Design review: a minibinder against a DUF669 domain-containing protein

A leucine on a strand, just ahead of a turn carrying two aspartates, was the most distinctive residue of this site on a DUF669 domain-containing protein from Eubacteriales. All structures and effects described here were computed, and none was confirmed by experiment.

Target sequence: MKIQGIKGYTQERALIIGENNRLEAGNYICKILGVKCTDDKNGNPMLVIQYDIAEGEYKDYYQNLHKSKIETNKEAKYQGTKYQGMTGKSLKIYKGILTSLEKSNNIKLDGENGFDSEELKGKVFLGRFGEEEYLGDDNQIKTSTKLRYITSTDKKDLPILDKKALKDIPKQQANDSFYSVETNVEDDMLPF

Starting design, a three-helix binder of 93 residues: GFMKEIRRLIYENQRESFNFIRKNVPKDNPYYKQLLDNAREFYHDLLNQAEYYEESDGDEEEIYKNFKKQIKKFKKKLLKSVKKIQKEEKKKQ

The predicted pose of the binder on its target:
Amino acid sequence: MKIQGIKGYTQERALIIGENNRLEAGNYICKILGVKCTDDKNGNPMLVIQYDIAEGEYKDYYQNLHKSKIETNKEAKYQGTKYQGMTGKSLKIYKGILTSLEKSNNIKLDGENGFDSEELKGKVFLGRFGEEEYLGDDNQIKTSTKLRYITSTDKKDLPILDKKALKDIPKQQANDSFYSVETNVEDDMLPF
Amino acid sequence: GFMKEIRRLIYENQRESFNFIRKNVPKDNPYYKQLLDNAREFYHDLLNQAEYYEESDGDEEEIYKNFKKQIKKFKKKLLKSVKKIQKEEKKKQ
Repeated sequence: MKIQGIKGYTQERALIIGENNRLEAGNYICKILGVKCTDDKNGNPMLVIQYDIAEGEYKDYYQNLHKSKIETNKEAKYQGTKYQGMTGKSLKIYKGILTSLEKSNNIKLDGENGFDSEELKGKVFLGRFGEEEYLGDDNQIKTSTKLRYITSTDKKDLPILDKKALKDIPKQQANDSFYSVETNVEDDMLPF
Repeated sequence: GFMKEIRRLIYENQRESFNFIRKNVPKDNPYYKQLLDNAREFYHDLLNQAEYYEESDGDEEEIYKNFKKQIKKFKKKLLKSVKKIQKEEKKKQ
């Protein structure tokens, strides 16, 4: 017997129940959802870029992740967010980001005299995502995949980034794991 | 240096927070996983902030004090949440 064909099947993403939808390291075309400029804690200007993956297997990854997380935690933050310093040591990297956006979108951005943040909405870039280590809730080293570099969309064939090891991990010794002493926290600062 | 001390501060307090949750919240409580996830996300965000400030100019001591303040505030919220859960668990008994 013939199994009926389904319109839209070819464009549909496969969902395999029980498989992890973990973001893999790779170079992905991304789109900017919104941008604002604010002060960091030292009073220096900081660009806040909200983005998502624009195409391919992981399209809309961060919007879907956020939608899933807010079902159980209404305070969940949108993880597709890049914080970028604009002055001092950060200025060269900031200019590199704007240059990449100009190249990817055939636009001009006036970093010297300022530009409207709305000029960046919907603009594309190549995001280089890599695995990085973190301490999991069981205190074991785990990995997650995060945006590491922003570059231009013509660079999609760059090699996949190496895993970024956890920096400055405290040496773990049996006698240094005295977390049972949390009861020594002062009663007026940490009420029980 | 400075970034080493920041990361050490974050890792040590992260471990304390995870152990506090494990010790004081029953694993079958519906909030157990959420509390661990919230703590993991909080400390991971601090590590991201530290990476940002590693790239920027600024007063290192002010950043360290700010991180200590954020951790203290988070631990206070965590204690309040755990205390509420413990009170609810007592009502079941």

Each candidate was built from the incumbent, the best design up to that point, and compared with it.

The first candidate, with tryptophan in place of Glu51 and proline in place of Glu55, was predicted to be a weaker binder than the incumbent. No reliable pose emerged. On helix 2, Glu51 had formed a salt bridge with the target's Lys164, and the backbone of Glu55 had hydrogen-bonded to its Ser90. Losing the charge or distorting the helix with proline could each have been responsible.

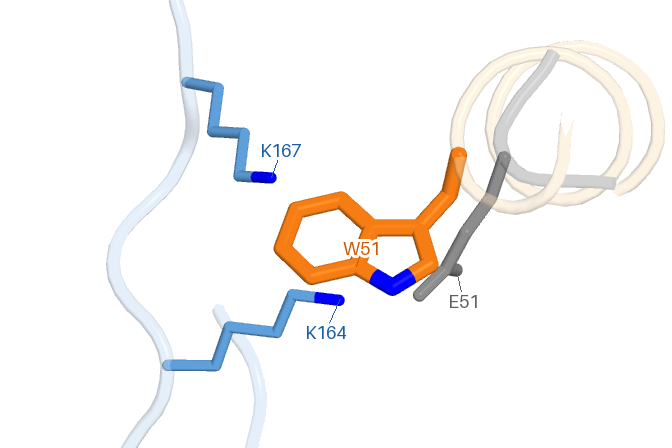
Tryptophan (orange) in place of Glu51 (gray), laid onto the earlier pose, with target Lys164 and Lys167 (blue). Only one of the repeated predictions is pictured each time, with dashes for its possible hydrogen bonds; the text goes by what most predictions agree on, which may be fewer bonds.

With leucine in place of both Arg22 and Asn48, and valine in place of Leu79, predicted affinity was compromised, and again no pose could be trusted. Arg22 and Asn48 had hydrogen-bonded to the target's Asp137 backbone and Lys146 respectively, which leucine side chains cannot do. Valine also offered less reach toward the target's Leu190.

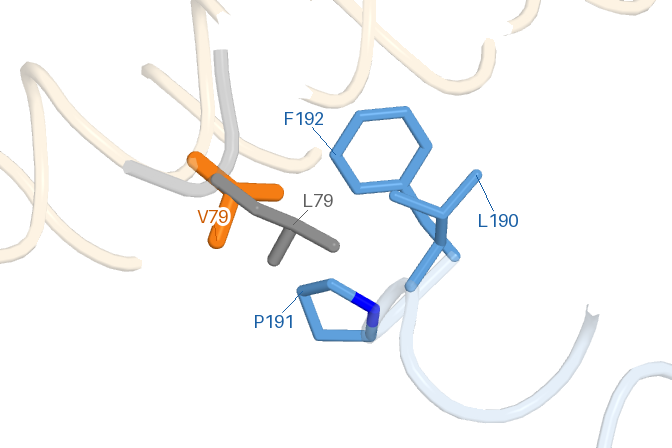
Valine in place of Leu79, with target Leu190, Pro191 and Phe192.

A candidate with phenylalanine in place of Tyr11 and isoleucine in place of Leu79 was expected to bind about as well as the incumbent. On helix 1, the new ring still lay against the target's Leu166 and Asp168 to Pro170, but lost Leu135 and the hydrogen bond to the Lys167 backbone. On helix 3, Ile79 only grazed the target's Met189. New contacts from the binder's Arg15 and Glu16 may have compensated.

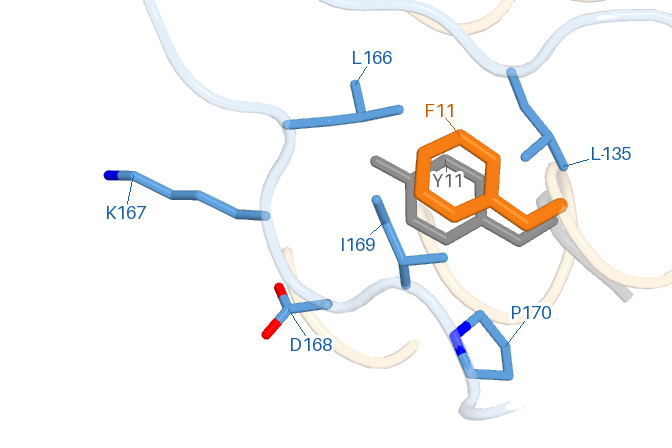
Phenylalanine in place of Tyr11, with target Leu135 and Leu166 to Pro170.

Against the same baseline, asparagine in place of Glu12 and tyrosine in place of Phe18 raised predicted affinity, and both were carried forward. Asn12 brushed the target's Pro170, while Tyr18 covered Gly136 and Asp137 as phenylalanine had. Nearby, the binder's Gln14 and Arg15 gained packing on the target's Leu135 as Tyr11 lost it. The edited residues' own contacts explained little.

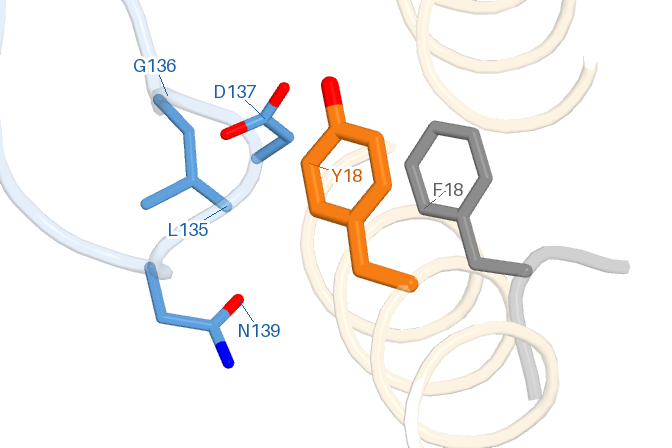
Tyrosine in place of Phe18, with target Leu135, Gly136, Asp137 and Asn139.

Phenylalanine in place of Tyr11, paired with tyrosine in place of Phe20, probably made no real difference to modelled affinity. Position 11 kept its packing, and Tyr20 held the target's Phe178 while losing Tyr179. Both positions remained aromatic, which may be why so little changed.

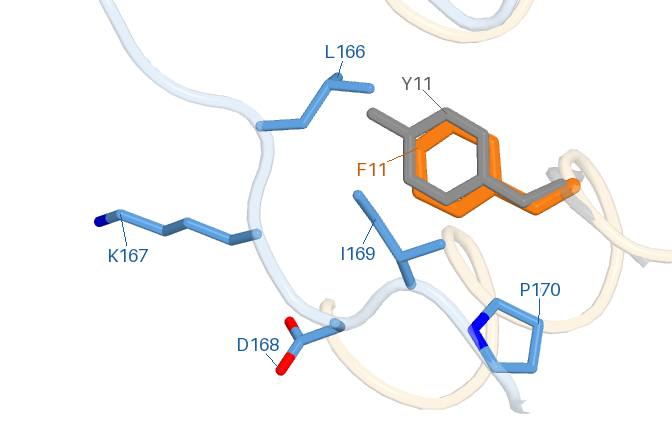
Phenylalanine in place of Tyr11, with target Leu166 to Pro170.

The candidate with leucine in place of Arg15 and methionine in place of Leu78 was no different from the incumbent in predicted binding. Leu15 stayed on the target's Leu135 and reached Asn139, giving up Gln172 and a hydrogen bond to the Pro170 backbone. Met78 met the target's Phe178 as leucine had. Nonpolar packing apparently sufficed at position 15 in this setting.

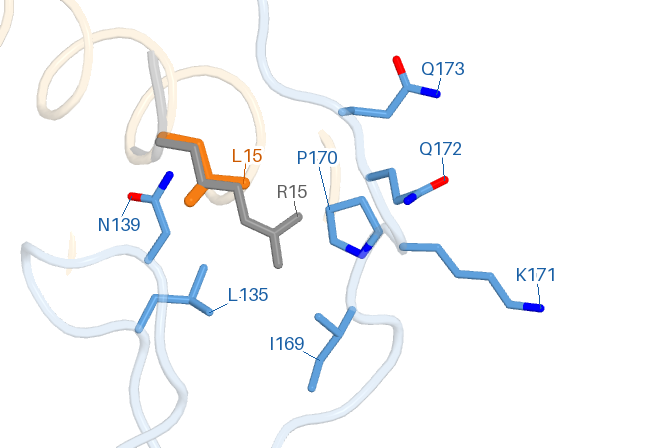
Leucine in place of Arg15, with target Leu135, Asn139 and Ile169 to Gln173.

With aspartate in place of both Asn19 and Glu41, and glutamine in place of His44, computed affinity improved, giving a new incumbent. Asp41 preserved the salt bridge to the target's Lys69 with a shorter side chain, while Asp19 lost a hydrogen bond to Asn139. Gln44 settled against the target's Tyr134, whereas histidine had only skimmed Lys146. That packing was a plausible source of the gain, though no edit was isolated.

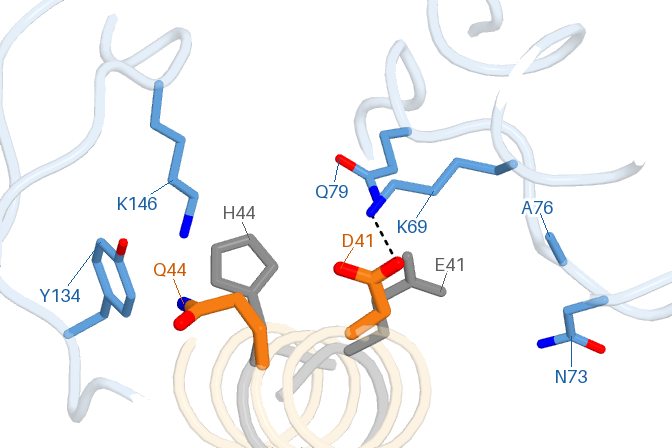
Aspartate in place of Glu41 and glutamine in place of His44, with target residues including Lys69, Tyr134 and Lys146.

A candidate with valine in place of Tyr11 and aspartate in place of Tyr53 was predicted to bind more weakly, and its pose shifted. Valine made only glancing contact with the target's Leu135 and Leu166, and the binder's Lys4 and Arg7 lost their packing and salt bridge, respectively, with the target's Asp168. Asp53 formed a salt bridge to the target's Lys41 but surrendered the ring's packing on Asp40 and Lys41. The charge pair seemed a poor exchange for two aromatic surfaces.

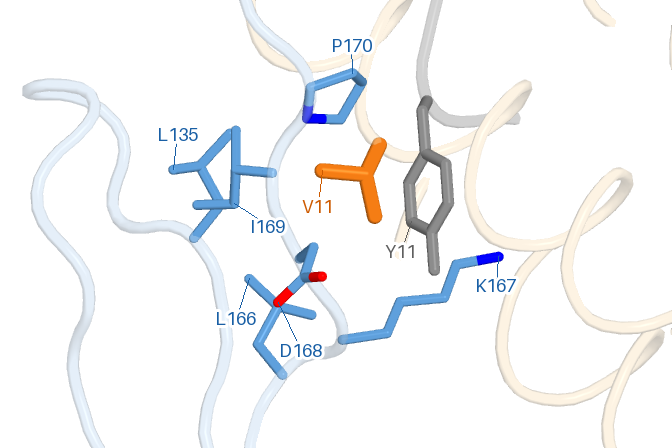
Valine in place of Tyr11, with target Leu135 and Leu166 to Pro170.

Histidine in place of Arg8 and aspartate in place of Asn48 kept predicted affinity at baseline. His8 packed on the target's Asp168 and Pro170 and hydrogen-bonded to the Asp168 backbone. Asp48 turned a hydrogen bond with the target's Lys146 into a salt bridge. These additions brought no net gain, perhaps because polar groups must shed water to pair.

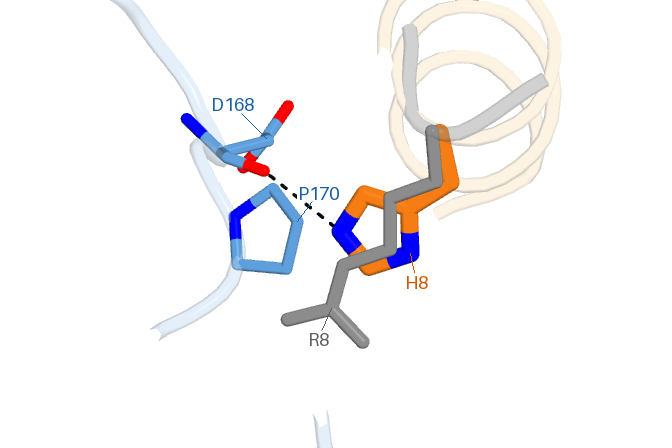
Histidine in place of Arg8, with target Asp168 and Pro170.

Glutamate in place of both Asp45 and Asp57 read as a probable loss in modelled affinity. Glu45 packed on the target's Lys77 and hydrogen-bonded to Tyr83, but lacked aspartate's salt bridge to Lys77. In the binder's loop, Glu57 kept its backbone hydrogen bond to the target's Asn44. The longer acid at position 45 may have placed its charge less well.

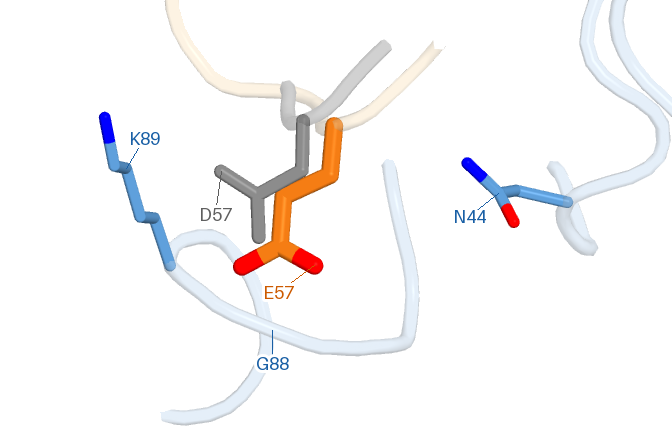
Glutamate in place of Asp57, with target Asn44, Gly88 and Lys89.

The candidate with lysine in place of Leu47 and isoleucine in place of Glu62 was a stronger predicted binder and became the incumbent. Neither original residue had engaged the target consistently. Lys47 now formed a salt bridge with the target's Glu132 and a hydrogen bond to the Glu133 backbone, while Ile62 only brushed its Lys41 and Asn42. A positive charge suited this acidic strand, although the credit could not be divided.

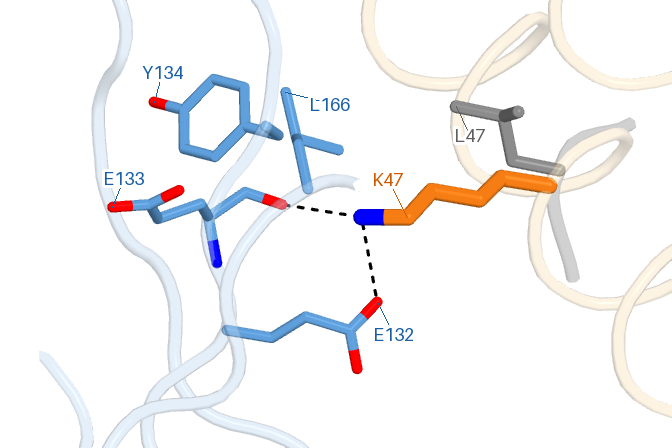
Lysine in place of Leu47, with target Glu132, Glu133, Tyr134 and Leu166.

With leucine in place of Arg15 and histidine in place of Tyr18, predicted affinity suffered. Leu15 made the same trade as before. His18 hydrogen-bonded to the target's Gly136 backbone and Asn139, but lost tyrosine's bond to the Leu135 backbone and its packing on Gly136. Since Leu15 had been tolerated earlier, histidine was the likelier cause, though helix 3 also lost contacts.

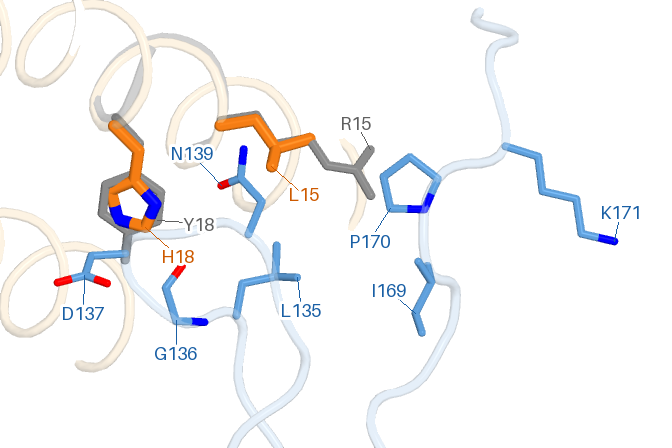
Histidine in place of Tyr18 and leucine in place of Arg15, with target Leu135 to Asp137, Asn139 and Ile169 to Lys171.

A candidate with lysine in place of Arg15, glutamine in place of Asn38 and isoleucine in place of Asp45 was predicted to bind far more weakly. It yielded no dependable pose. Arg15 had contacted the target's Leu135, Pro170 and Gln172, and Asn38 its Asn73. Isoleucine could not reproduce Asp45's salt bridge to the target's Lys77, making this a second setback to involve that pair, though neither isolated it.

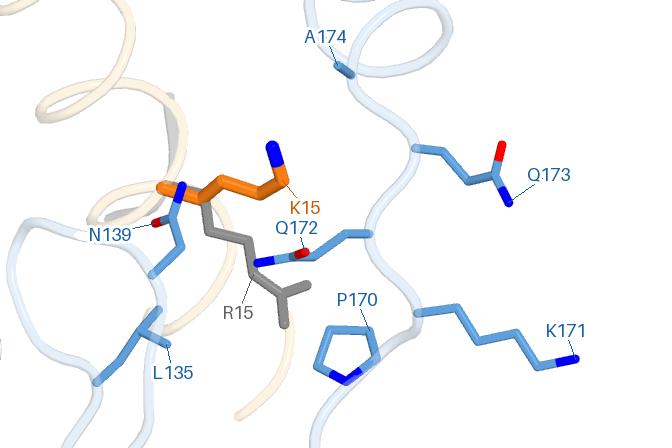
Lysine in place of Arg15, laid onto the earlier pose, with target Leu135, Asn139 and Pro170 to Ala174.

Glutamine in place of both Tyr18 and Lys47 left computed affinity about level with the incumbent. Gln47 lost lysine's contacts, while Gln18 hydrogen-bonded to the target's Asn139 and the backbones of Gly136 and Asp137. Either these bonds offset the loss, or the Lys47 salt bridge mattered less than it had seemed.

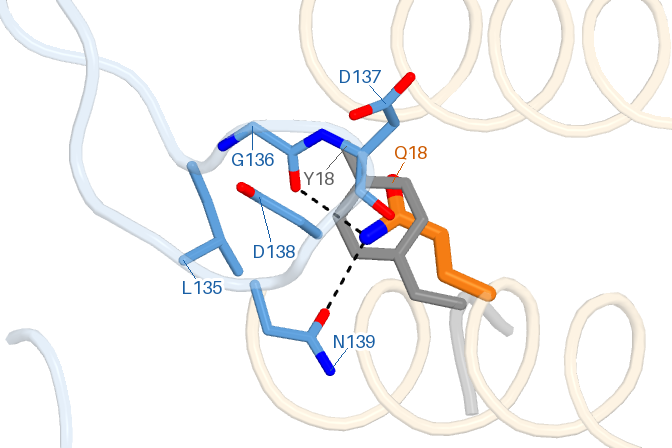
Glutamine in place of Tyr18, with target Leu135 to Asn139.

Phenylalanine in place of Tyr11, methionine in place of Tyr18 and glutamine in place of Lys47 together probably cost affinity in the prediction. Phe11 added packing on the target's Leu135, and Gln47 again found no steady partner. Met18 touched only the target's Asp137, and the binder's Asp19 lost a hydrogen bond it had regained with the target's Asn139. Unlike glutamine, methionine offered the turn no hydrogen bonds, a possible reason for the decline.

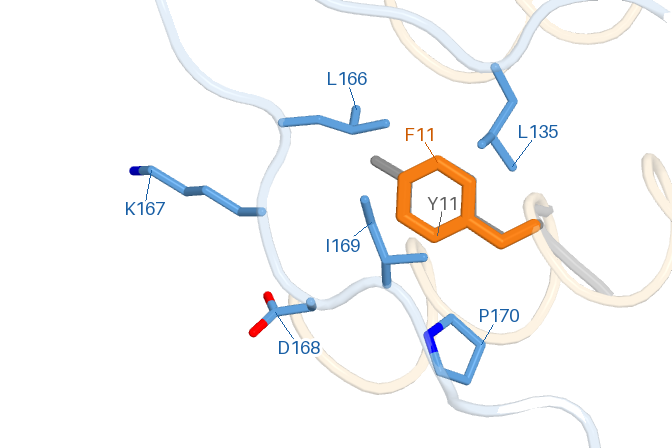
Phenylalanine in place of Tyr11, with target Leu135 and Leu166 to Pro170.

The candidate with only phenylalanine in place of Tyr11 was predicted to bind more strongly than the incumbent and replaced it. The ring gave up the target's Asp168 and gained Leu135, keeping Leu166, Ile169 and Pro170, and the binder's Tyr18 also packed on that Leu135. Without its hydroxyl, the ring apparently suited this nonpolar patch better. Companion edits or different backgrounds may have masked the benefit in its previous appearances.

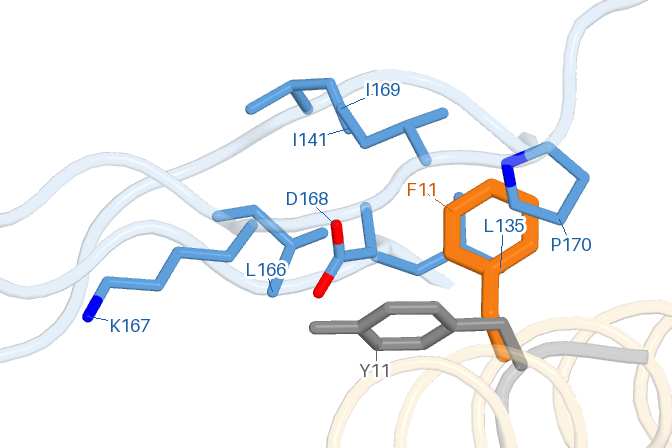
Phenylalanine in place of Tyr11, with target Leu135, Ile141 and Leu166 to Pro170.

With alanine in place of Gln14 and phenylalanine in place of Leu79, predicted affinity improved, and both edits were kept. Ala14 relinquished glutamine's packing and hydrogen bond at the target's Leu135. The binder's Tyr43 took up both roles and also met the target's Tyr134, suggesting that alanine had made room. Phe79 spanned the target's Leu190 and Pro191, where leucine had reached only Pro191. Either change could have helped.

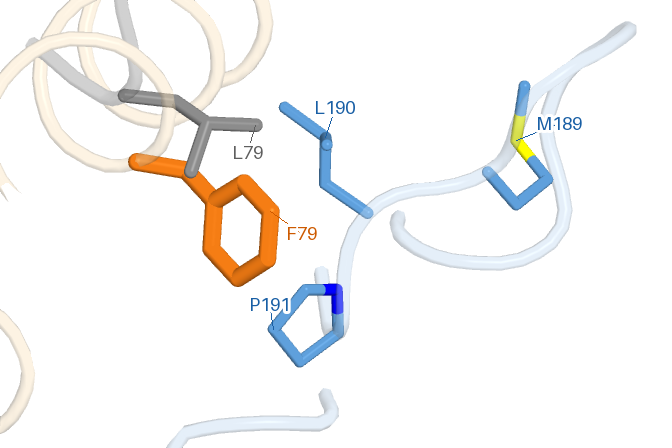
Phenylalanine in place of Leu79, with target Met189, Leu190 and Pro191.

A candidate with glutamine in place of both Arg7 and Arg15 was expected to bind more weakly. Gln7 lost the salt bridge to the target's Asp168 and the packing on Lys167. Gln15 still touched the target's Leu135, but the binder's Tyr18 and Tyr43 lost their hydrogen bonds to that leucine's backbone. Removing the charge anchor may have loosened this whole region.

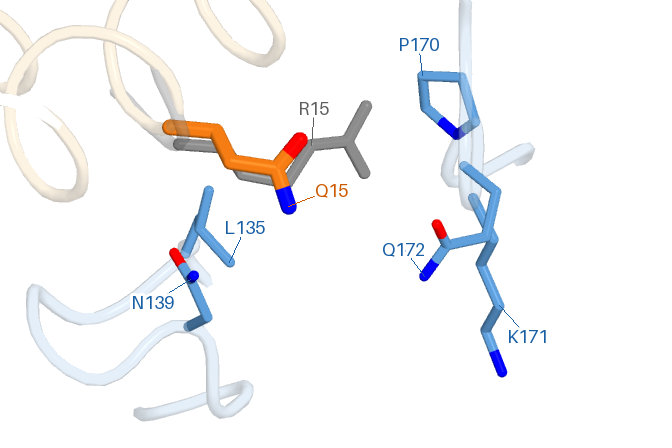
Glutamine in place of Arg15, with target Leu135, Asn139 and Pro170 to Gln172.

The best design overall was the incumbent that had gained Ala14 and Phe79. It also carried Phe11, Asn12, Tyr18, Asp19, Asp41, Gln44, Lys47 and Ile62, and was predicted to bind far better than the start, with a confidently modelled interface.

Final design: GFMKEIRRLIFNNARESYDFIRKNVPKDNPYYKQLLDNARDFYQDLKNQAEYYEESDGDEEIIYKNFKKQIKKFKKKLFKSVKKIQKEEKKKQ

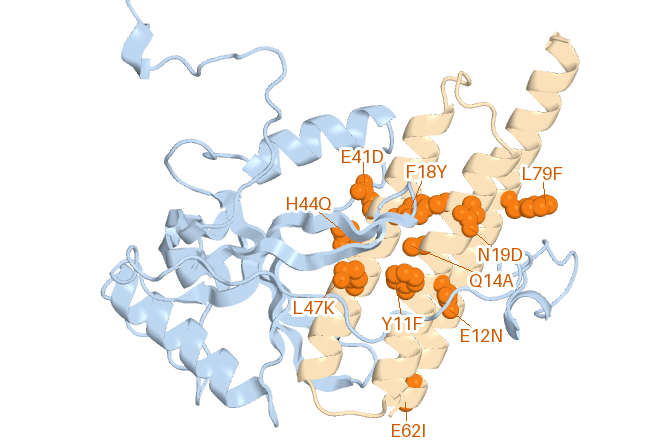
The final complex, with the target pale blue, the binder pale orange and side chains that differ from the start as orange spheres.

The predictions favored a binder that surrounded the target's Leu135. Phenylalanine at binder position 11, the only edit tested alone, joined that leucine to the target's Leu166, Ile169 and Pro170. Tyrosines at binder positions 18 and 43 packed on it and bonded to its backbone, with a small residue at 14. Glutamine was a tolerable alternative at 18. Elsewhere, the favored design put glutamine at 44 against the target's Tyr134, tyrosines at 52 and 53 around its Asp40, and phenylalanine at 79 on its Leu190 and Pro191.

Around this packing, the predictions favored complementary charges: the binder's Arg7, Asp41, Asp45, Lys47 and Glu51 faced the target's Asp168, Lys69, Lys77, Glu132 and Lys164, respectively, although Lys47 appeared replaceable. They disfavored candidates that shrank the rings at 11 and 53, put histidine or methionine at 18, altered Asp45, replaced both Arg7 and Arg15 with glutamine, stripped the polar groups from 22 and 48, or paired tryptophan at 51 with proline at 55. Each of these cautions rested on combined edits, so none established the cost of a single substitution.